The target is the VRR-NUC domain-containing protein from Pyramidobacter, or possibly one domain of it; VRR-NUC domains are associated with nucleases. The binder is a nanobody, and each chain is numbered sequentially as shown.

Target sequence: MLEKDLEKYFNAAAERKGYMSLKFVSPAWRGVPDRIVFGAGRCYLVEFKNGLEGRLSKLQEFMFWRFKIRGFPVTVLRTKEEVDLFVDGLSSVRLSASGDRVDP

The site combines greasy and charged surface. Target residues Tyr44, Thr75, Leu85 and Phe86 offer packing surface, while Glu61, Lys68, Arg78 and Glu82 bring charge. The starting nanobody reaches them with all three CDR loops and two framework residues, Asn74 and Asn77.

Starting binder: QVQLVESGGGSVQAGGSLRLSCAASGSTASIATVGWFRQAPGKEREGVAALNIPLGNTYYANSVKGRFTVSLDNAKNTVYLQMNSLKPEDTALYYCAAGETLTRYQLKPSEYDYWGQGTQVTVSA

Predicted starting complex, target first:
């Protein structure tokens, strides 16, 4: 599965659970993860890699470490199974028509 | 490229407590799961406790539930195993392990990519 297809699959699955997935862009800092994901009062940083050959660059390794020591470890997802495991583990968020949180 | 070093093993009487530490170094940014395993003489290596780093979920073997607690200090790159109410049956060589892949089988050794050398825990009756 191409990295682009995996990201698209992830976004759909996360949004179905009420999470907002945004592309993470930082013009001043190289090596930021692909997405920042919000929901259930939490923030997740997500990077997509293509299978076993997908490795973090040295820039990514350093940048992801900087997030990790501040309490935001970056989740690296390489397969559809990993996406499913991660998304299945997220707490569900249901929004009313007004955008208010609805507890399960 | 990940090195794991266990410490904190030793001898203790039944009912006692020990805390194991596992210091991780190297290219740790992509580590998704950490776990503790043990192997007694003549037995196969078995999963004891594991932690899903992204979500913070913990998993335990039934034989240790309520007695052992796994935790992670991201700033120190260190995984802990708090072992309370120790029994002679807990005597084993304890290994720290780390995996780059999220898995449903958190306590299976085959799911882990990096291993420490082990630290001995001996619980006398």
């Amino acid at each position: 599965m191409l990295e682009k297809d995996l990201e698209k699959y992830f976004n759909a699955a996360a949004e179905r659970k009420g999470y907002m997935s945004l592309k993470f862009v930082s013009p001043a800092w190289r090596g930021v993860p692909d997405r920042i994901v919000f929901g259930a009062g939490r923030c997740y940083l997500v990077e997509f890699k293509n299978g076993l050959e997908g490795r973090l660059s040295k820039l990514q390794e350093f940048m992801f470490w900087r997030f990790k020591i501040r309490g935001f470890p970056v989740t690296v997802l390489r397969t559809k199974e990993e996406v499913d495991l991660f998304v299945d583990g997220l707490s569900s968020v249901r929004l009313s028509a007004s955008g208010d949180r609805v507890d399960p | 490229q990940v090195q794991l070093v266990e410490s904190g093993g030793g001898s203790v009487q039944a009912g006692g407590s020990l805390r194991l530490s596992c210091a991780a170094s190297g290219s740790t940014a992509s580590i998704a799961t950490v776990g503790w395993f043990r192997q007694a003489p003549g037995k196969e290596r078995e999963g004891v406790a594991a932690l899903n780093i992204p979500l913070g979920n913990t998993y335990y073997a039934n034989s240790v539930k309520g007695r052992f607690t796994v935790s992670l200090d991201n700033a120190k790159n260190t995984v802990y195993l708090q072992m309370n109410s120790l029994k002679p049956e807990d005597t084993a060589l304890y290994y720290c392990a780390a995996g780059e892949t999220l898995t449903r089988y958190q306590l299976k050794p085959s799911e882990y990519d990096y291993w420490g050398q082990g630290t001995q825990v001996t619980v006398s009756a």

All structures and binding outcomes here are computer predictions; none has been measured.

Variant 1: four positions across three loops

Problem: Does the p.Gly26Ala/p.Thr28Phe/p.Leu55Met/p.Leu102Phe variant bind the target more or less avidly than the running best, here the starting design?

Solution: Less avidly, by a large predicted margin, so the starting design stays. In it, binder Thr28 hydrogen-bonds to target Glu61 and Lys68, Leu55 packs against Tyr44, Phe86 and Gly89, and Leu102 holds Glu82 through its backbone while packing on Phe86. The variant has no reliable predicted placement, so the contacts cannot say which replacement does the harm.

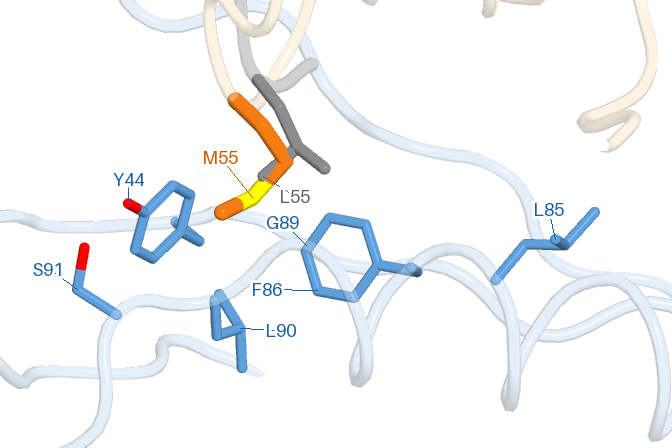
Binder p.Leu55Met, with the old side chain gray, the new one orange and target residues including Tyr44, Phe86 and Gly89 blue. These views use one predicted model apiece and draw its polar contacts as dashes; some don't hold up in repeat predictions, and the text doesn't count them.

Variant 2: CDR1 and the edge of CDR2

Problem: Does p.Gly26Phe/p.Ser27Ala/p.Ser30Arg/p.Ile53Val raise, lower or preserve binding to the target?

Solution: It is predicted to lower it, and the starting design remains the running best. Binder Phe26 and Ala27 make no lasting contact, and Val53 has only a slight touch on target Pro73, where Ile53 packs. Ala29 gains Phe64 but loses its packing and backbone hydrogen bond at Glu61. Arg30 sits near target Arg78, and that pairing of like charges may contribute.

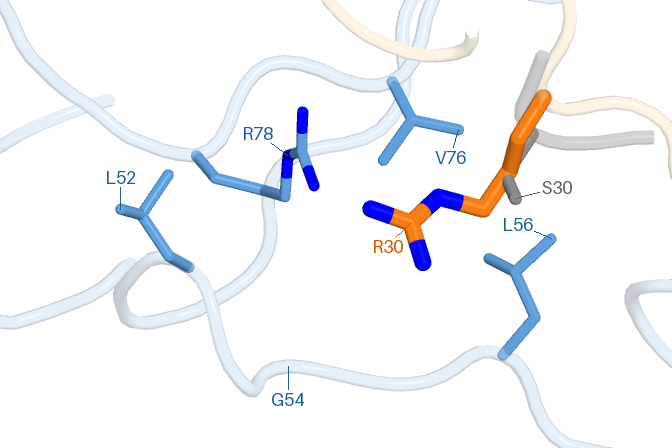
Binder p.Ser30Arg near target Leu56, Val76 and Arg78.

Variant 3: position 54 in CDR2

Problem: Would ordering p.Pro54Tyr give me a better binder than the starting design?

Solution: Yes, a better binder, by prediction, and Tyr54 is carried forward. Binder Pro54 packs on target Thr75 and Phe86. Tyr54 keeps both, adds Val74, and hydrogen-bonds through its side chain to the backbone of Val76. Thr28's bond to Lys68 and Ala29's backbone bond to Glu61 disappear. An aromatic ring with a hydroxyl plausibly offers enough packing and polar contact to outweigh those losses.

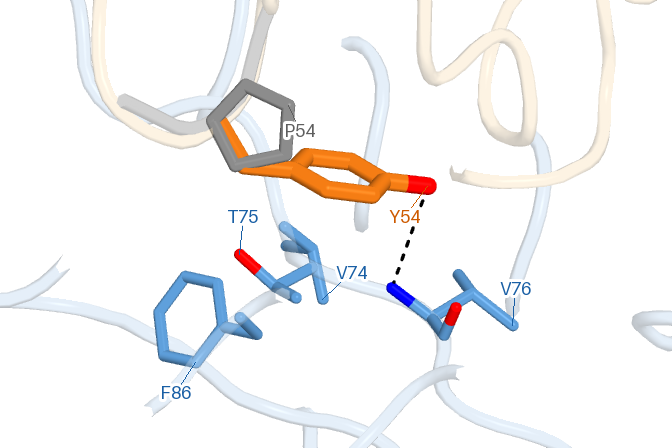
Binder p.Pro54Tyr beside target Val74, Thr75, Val76 and Phe86.

Variant 4: position 102 in CDR3

Problem: Does the p.Leu102Asn variant bind the target more or less avidly than the running best?

Solution: Less avidly, with a large predicted drop; Leu102 stays. In the running best, this leucine packs on target Leu85 and Phe86 while its backbone hydrogen-bonds to Glu82. With Asn102, the model offers no dependable interface. A likely reason is that a polar amide is a poor substitute for a greasy side chain against Leu85 and Phe86.

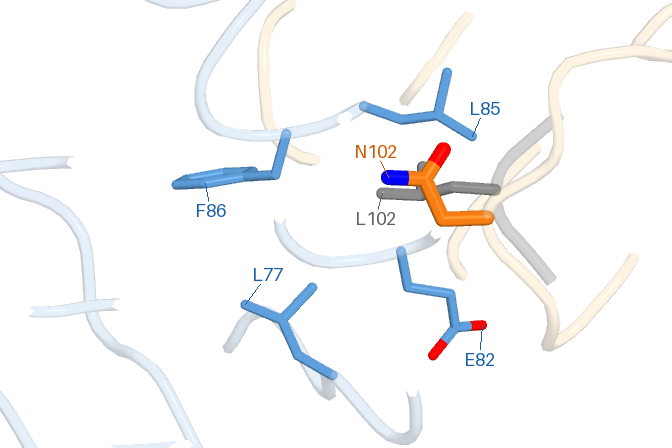
Binder p.Leu102Asn near target Glu82, Leu85 and Phe86.

Variant 5: position 54 again

Problem: Does p.Tyr54Leu raise, lower or preserve binding to the target?

Solution: It is predicted to lower it greatly, so Tyr54 stays. Binder Leu54 packs only on target Thr75. The contacts Tyr54 makes with Val74 and Phe86 are gone, as is its hydrogen bond to the backbone of Val76. Leucine is greasy but has neither ring nor hydroxyl, which probably explains much of the loss.

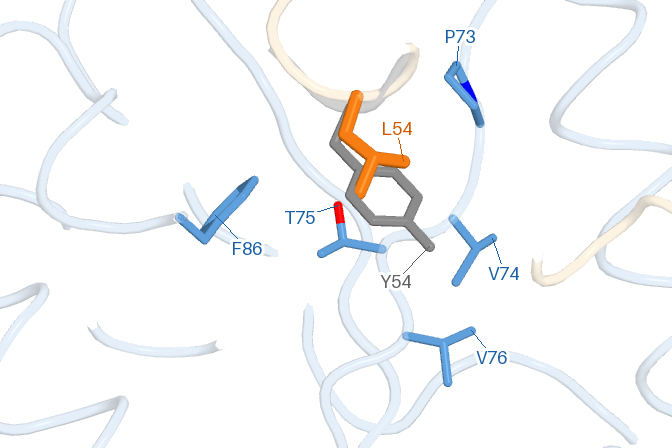
Binder p.Tyr54Leu near target Val74, Thr75, Val76 and Phe86.

Variant 6: one replacement in each loop

Problem: Would ordering p.Ser30Leu/p.Leu55Gly/p.Thr101Tyr give me a better binder than I have now?

Solution: No, a far worse binder is predicted, and the running best is unchanged. There, binder Ser30 packs on target Leu56, Thr101 on Glu82, and Leu55 on Tyr44, Phe86, Gly89 and Leu90. The variant's placement is too uncertain to read. Gly55 has no side chain to fill leucine's role, a plausible contributor, but the three replacements are not separated.

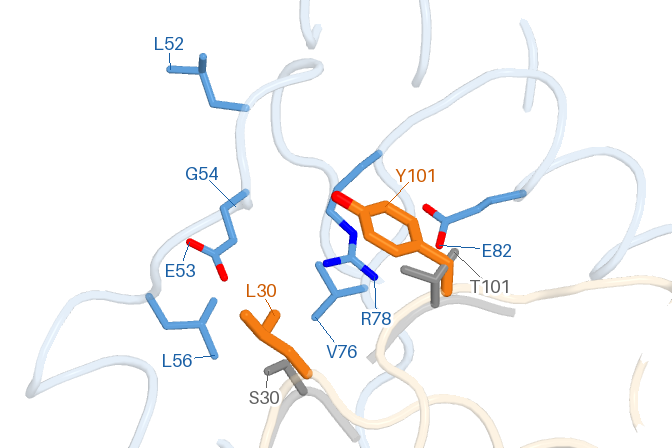
Binder p.Ser30Leu and p.Thr101Tyr near target Leu56, Val76, Arg78 and Glu82.

Variant 7: positions 27, 55 and 102

Problem: How does the p.Ser27Asn/p.Leu55Phe/p.Leu102Ile variant bind the target, more or less avidly than the running best?

Solution: Less avidly, and the predicted loss is large; nothing is carried forward. Binder Ser27 only brushes target Glu61, but Leu55 and Leu102 both pack on Phe86, among other residues. No trustworthy interface replaces theirs. Both new side chains at those two positions are still greasy, so size or shape may matter, though the combination hides which one.

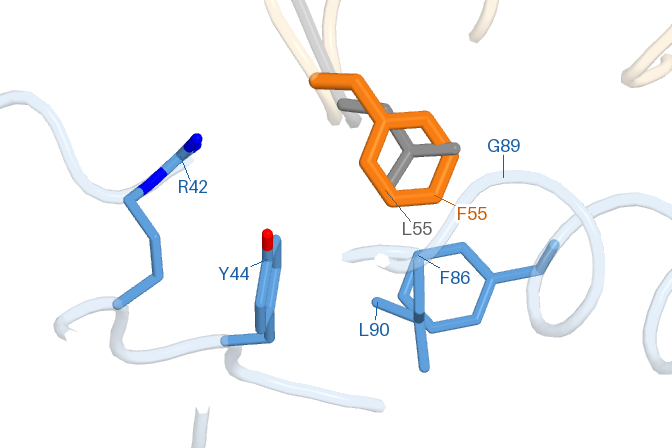
Binder p.Leu55Phe near target Tyr44, Phe86, Gly89 and Leu90.

Variant 8: position 54 with three CDR3 neighbors

Problem: Does p.Tyr54Lys/p.Glu100Leu/p.Thr101Ile/p.Leu102Tyr raise, lower or preserve binding?

Solution: It is predicted to lower binding severely, so all four original residues stay. The running best has Tyr54 on target Val74, Thr75 and Phe86, a backbone hydrogen bond from Glu100 to Arg78, Thr101 against Glu82, and Leu102 on Leu85 and Phe86. The variant is not confidently placed. Lysine lacks tyrosine's aromatic ring, one possible factor among four.

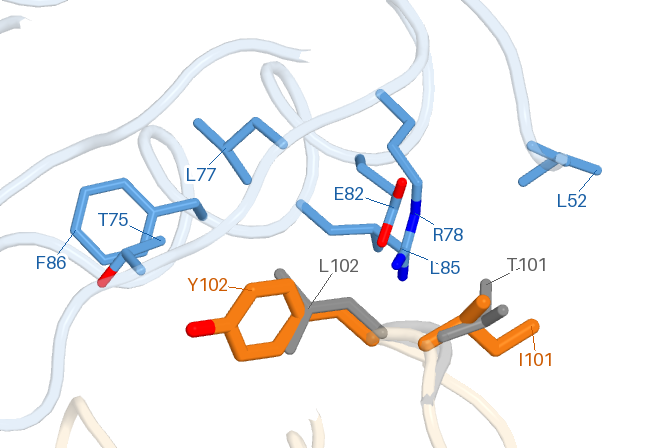
Binder p.Thr101Ile and p.Leu102Tyr, laid onto the earlier design's pose, near target Arg78, Glu82, Leu85 and Phe86.

Variant 9: position 101 in CDR3

Problem: Would ordering p.Thr101Gln give me a better binder than the running best?

Solution: No, a roughly equivalent binder is predicted, and Thr101 is retained. It packs on target Glu82; Gln101 does the same and also reaches Leu52. The longer side chain finds extra contact, but evidently not enough to shift the prediction.

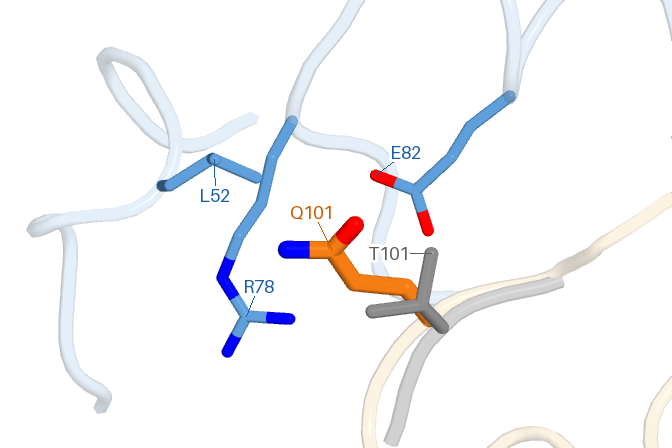
Binder p.Thr101Gln near target Leu52, Arg78 and Glu82.

Variant 10: CDR1 and CDR3 together

Problem: Does the p.Ala29Val/p.Ser30Leu/p.Gly99Arg/p.Thr101Tyr variant bind more or less avidly than the running best?

Solution: More avidly, by prediction, and all four replacements are carried forward. Binder Val29 keeps target Glu61 and adds Phe64 and Trp65; Leu30 keeps Leu56 and adds Val76. Tyr101 trades Glu82 for Val76 and Arg78, while Arg99 makes no lasting contact. Asn74's packing on Lys68 and Leu102's backbone bond to Glu82 are lost. Extra greasy contact probably helps, but no single replacement earns the credit.

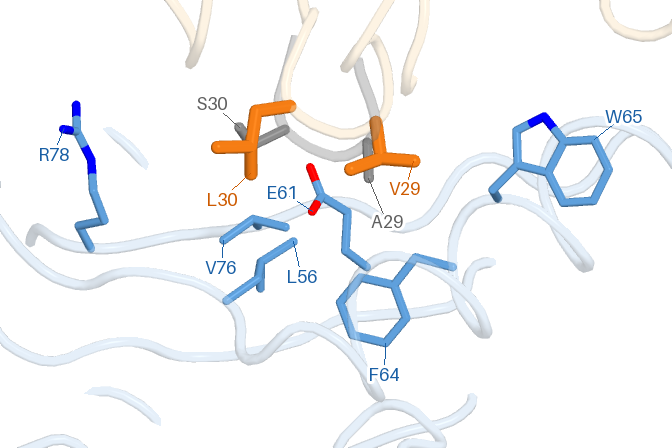
Binder p.Ala29Val and p.Ser30Leu near target Leu56, Glu61, Phe64, Trp65 and Val76.

Variant 11: positions 28, 57 and 104

Problem: Does p.Thr28Ile/p.Asn57Arg/p.Arg104Lys raise, lower or preserve binding?

Solution: It is predicted to raise it, and all three replacements join the running best. Binder Ile28 packs on target Lys68, which Thr28 only grazes. Arg57, like Asn57, makes slight contact with Gly89. Lys104 keeps Leu85 but loses arginine's salt bridge with Glu81. Contacts from Tyr54 to Val74, Leu55 to Tyr44 and Asn77 to Lys68 also go. With more lost than gained, the contacts do not fully explain the improvement.

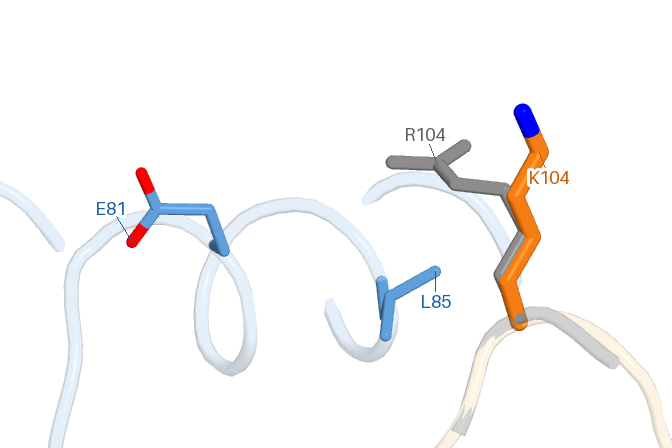
Binder p.Arg104Lys near target Glu81 and Leu85.

Variant 12: four smaller side chains

Problem: Would ordering p.Val29Ala/p.Tyr54Asn/p.Arg57Asn/p.Tyr101Thr give me a better binder than I have now?

Solution: No, a far worse binder is predicted, so the running best holds. Binder Ala29 only grazes the residues Val29 packs on. Asn54 hydrogen-bonds to target Thr75 and packs on Pro73, but misses Phe86 and the backbone of Val76. Thr101 regains Glu82 while losing Val76 and a hydrogen bond to the backbone of Gly54. Lost side-chain bulk is a likely shared cause.

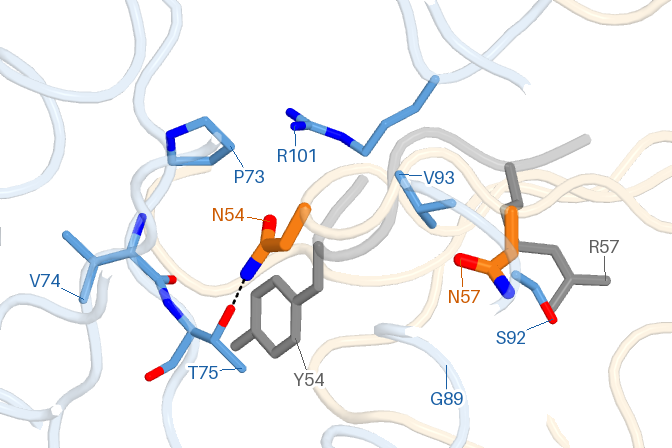
Binder p.Tyr54Asn and p.Arg57Asn near target Pro73, Thr75 and Gly89.

Variant 13: new polar groups in CDR1 and CDR2

Problem: Does the p.Leu30His/p.Ile53Glu/p.Tyr54Val variant bind more or less avidly than the running best?

Solution: Less avidly, with a large predicted loss; none of the three is kept. Binder His30 gains a hydrogen bond to target Glu61, and Glu53 a salt bridge with Lys68. In exchange, Leu30's packing on Leu56 and Val76 goes, as does Ile53's on Pro73. Val54 packs on Tyr44 and Pro73 but loses Tyr54's contacts. The new polar bonds apparently do not repay the lost greasy and aromatic contact.

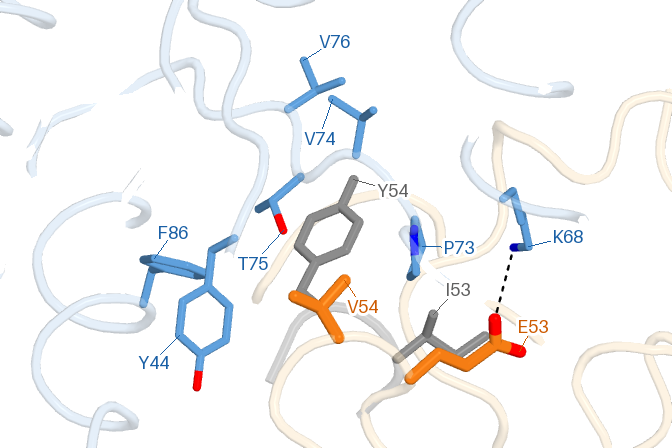
Binder p.Ile53Glu and p.Tyr54Val near target Tyr44, Lys68, Pro73, Thr75 and Phe86.

Variant 14: positions 28, 54, 99 and 101

Problem: Does p.Ile28Thr/p.Tyr54Asn/p.Arg99Gly/p.Tyr101Arg raise, lower or preserve binding?

Solution: It is predicted to lower it sharply, and the running best stays. Replacing binder Arg99 removes a like charge close to target Arg78, yet that brings no overall gain. Asn54 packs on Pro73 and Thr75 and hydrogen-bonds to Thr75, but loses Phe86 and Val76. Arg101 merely brushes Glu82. Losing two aromatic side chains together is a plausible reason.

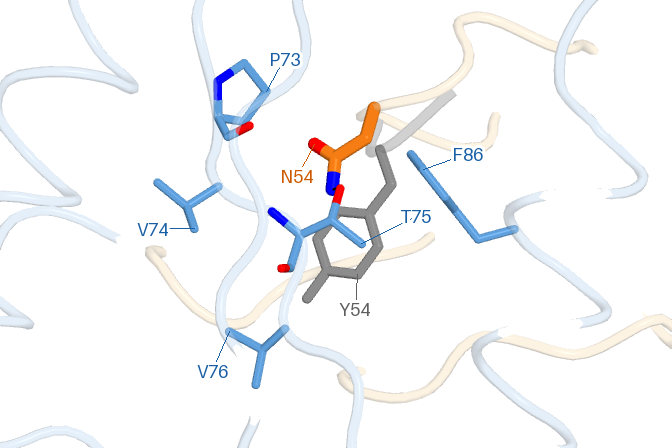
Binder p.Tyr54Asn near target Pro73, Thr75, Val76 and Phe86.

Variant 15: three greasy-for-greasy replacements

Problem: Would ordering p.Ile28Leu/p.Val29Ile/p.Leu55Ala give me a better binder than the running best?

Solution: No, a far worse one is predicted, so Ile28, Val29 and Leu55 remain. Binder Leu28 only skims target Lys68, and Ile29 drops Glu61. Ala55 keeps Phe86 and Gly89 but loses Leu90 and the backbone hydrogen bond to Arg42. Lys104 gains a salt bridge with Glu81, without rescuing the variant. Alanine's small size may matter, though its share is unresolved.

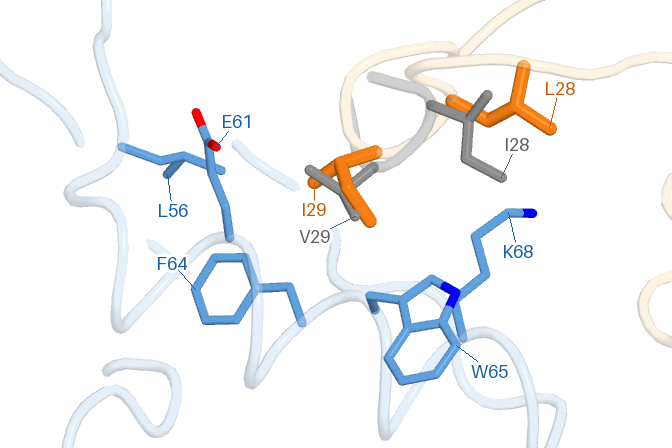
Binder p.Ile28Leu and p.Val29Ile near target Glu61, Phe64, Trp65 and Lys68.

Variant 16: position 28 alone

Problem: Does the p.Ile28Thr variant bind more or less avidly than the running best?

Solution: Less avidly, by prediction, so Ile28 stays. Binder Thr28 retains only a faint touch on target Lys68. Tyr54 regains Val74, and Asn74 and Asn77 regain Lys68, but Tyr101 loses Val76 and Asn74 loses Gly71. Threonine is smaller and more polar than isoleucine, which probably weakens packing here.

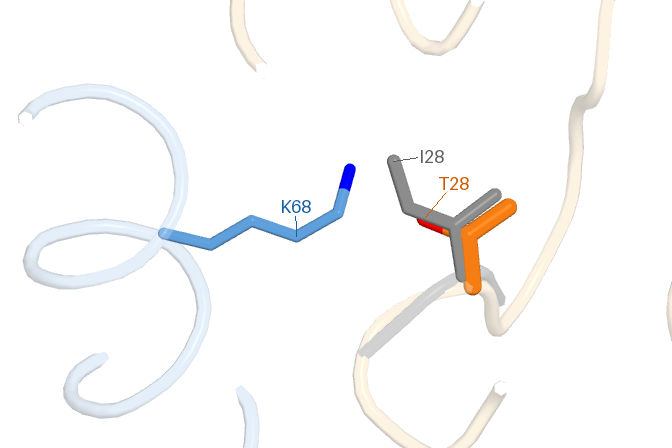
Binder p.Ile28Thr near target Lys68.

Variant 17: position 104 alone

Problem: Does p.Lys104Phe raise, lower or preserve binding?

Solution: It is predicted to lower it, and Lys104 stays. Both binder side chains, lysine and phenylalanine, pack on target Leu85, and no other contact changes notably. The contacts therefore do not explain the loss.

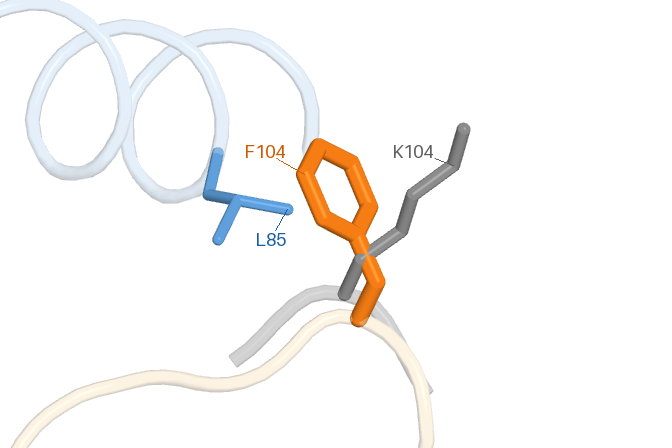
Binder p.Lys104Phe near target Leu85.

Variant 18: CDR1, CDR2 and CDR3 together

Problem: Would ordering p.Leu30Tyr/p.Leu55Ile/p.Glu100Gly/p.Tyr101Leu give me a better binder than I have now?

Solution: No, a far worse binder is predicted, and the running best is unchanged. Binder Tyr30 hydrogen-bonds to target Glu61 and the backbone of Leu56 but loses Val76. Ile55 regains Tyr44 while losing Leu90 and the backbone bond to Arg42. Leu101 gains Leu52 and Glu82 but loses Val76 and the bond to Gly54's backbone; leucine has no hydroxyl to replace it. The individual contributions remain unknown.

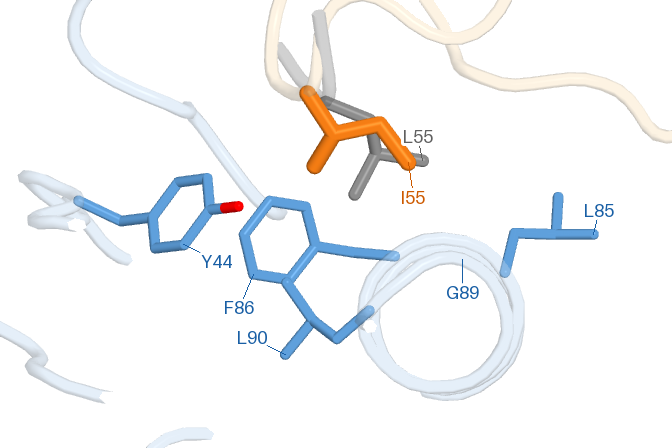
Binder p.Leu55Ile near target Tyr44, Phe86, Gly89 and Leu90.

The overall best

The best design is the one reached with p.Thr28Ile/p.Asn57Arg/p.Arg104Lys, which also carries Val29, Leu30, Tyr54, Arg99 and Tyr101. It is predicted to bind far better than the starting nanobody.

Final binder: QVQLVESGGGSVQAGGSLRLSCAASGSIVLIATVGWFRQAPGKEREGVAALNIYLGRTYYANSVKGRFTVSLDNAKNTVYLQMNSLKPEDTALYYCAAREYLTKYQLKPSEYDYWGQGTQVTVSA

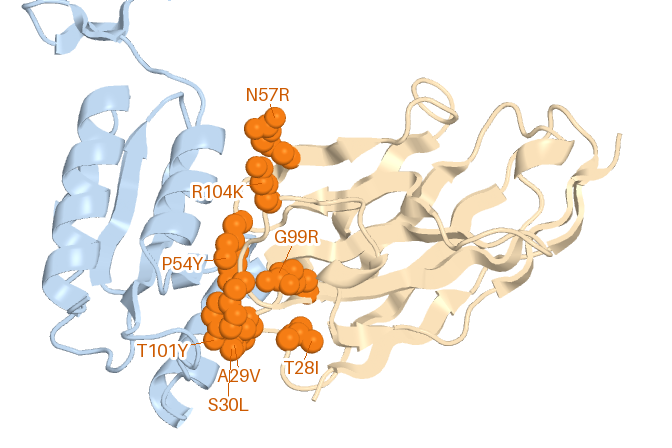
The whole final complex, with the target pale blue, the binder pale orange and the side chains that differ from the start shown as orange spheres.

What this target wants from a binder

The predictions most clearly favor tyrosine at binder position 54, where it meets target Thr75 and Phe86 and bonds to the backbone of Val76. It beats proline and leucine in single replacements. Leucine at 102, against Leu85 and Phe86, is also well supported: asparagine alone is predicted to be far worse.

In CDR1, the predictions favor isoleucine over threonine at 28, beside Lys68. Val29 and Leu30 suit the greasy surface around Phe64, Trp65, Leu56 and Val76, but they arrived together with Tyr101, so their separate value is uncertain. Tyr101 itself reaches Val76, Arg78 and the backbone of Gly54.

Keep Leu55 near Phe86, Gly89 and Leu90, and Ile53 on Pro73. Every variant changing either is predicted to be worse, though always alongside other replacements. At 104, lysine is favored over phenylalanine for reasons the contacts leave open; its advantage over arginine is untested alone. Arg57 and Arg99 have no clear role.

Avoid giving up greasy or aromatic contact for an isolated polar bond, and be wary of small side chains at 54 and 55. A new hydrogen bond or salt bridge is not, by itself, a sign of a better predicted binder.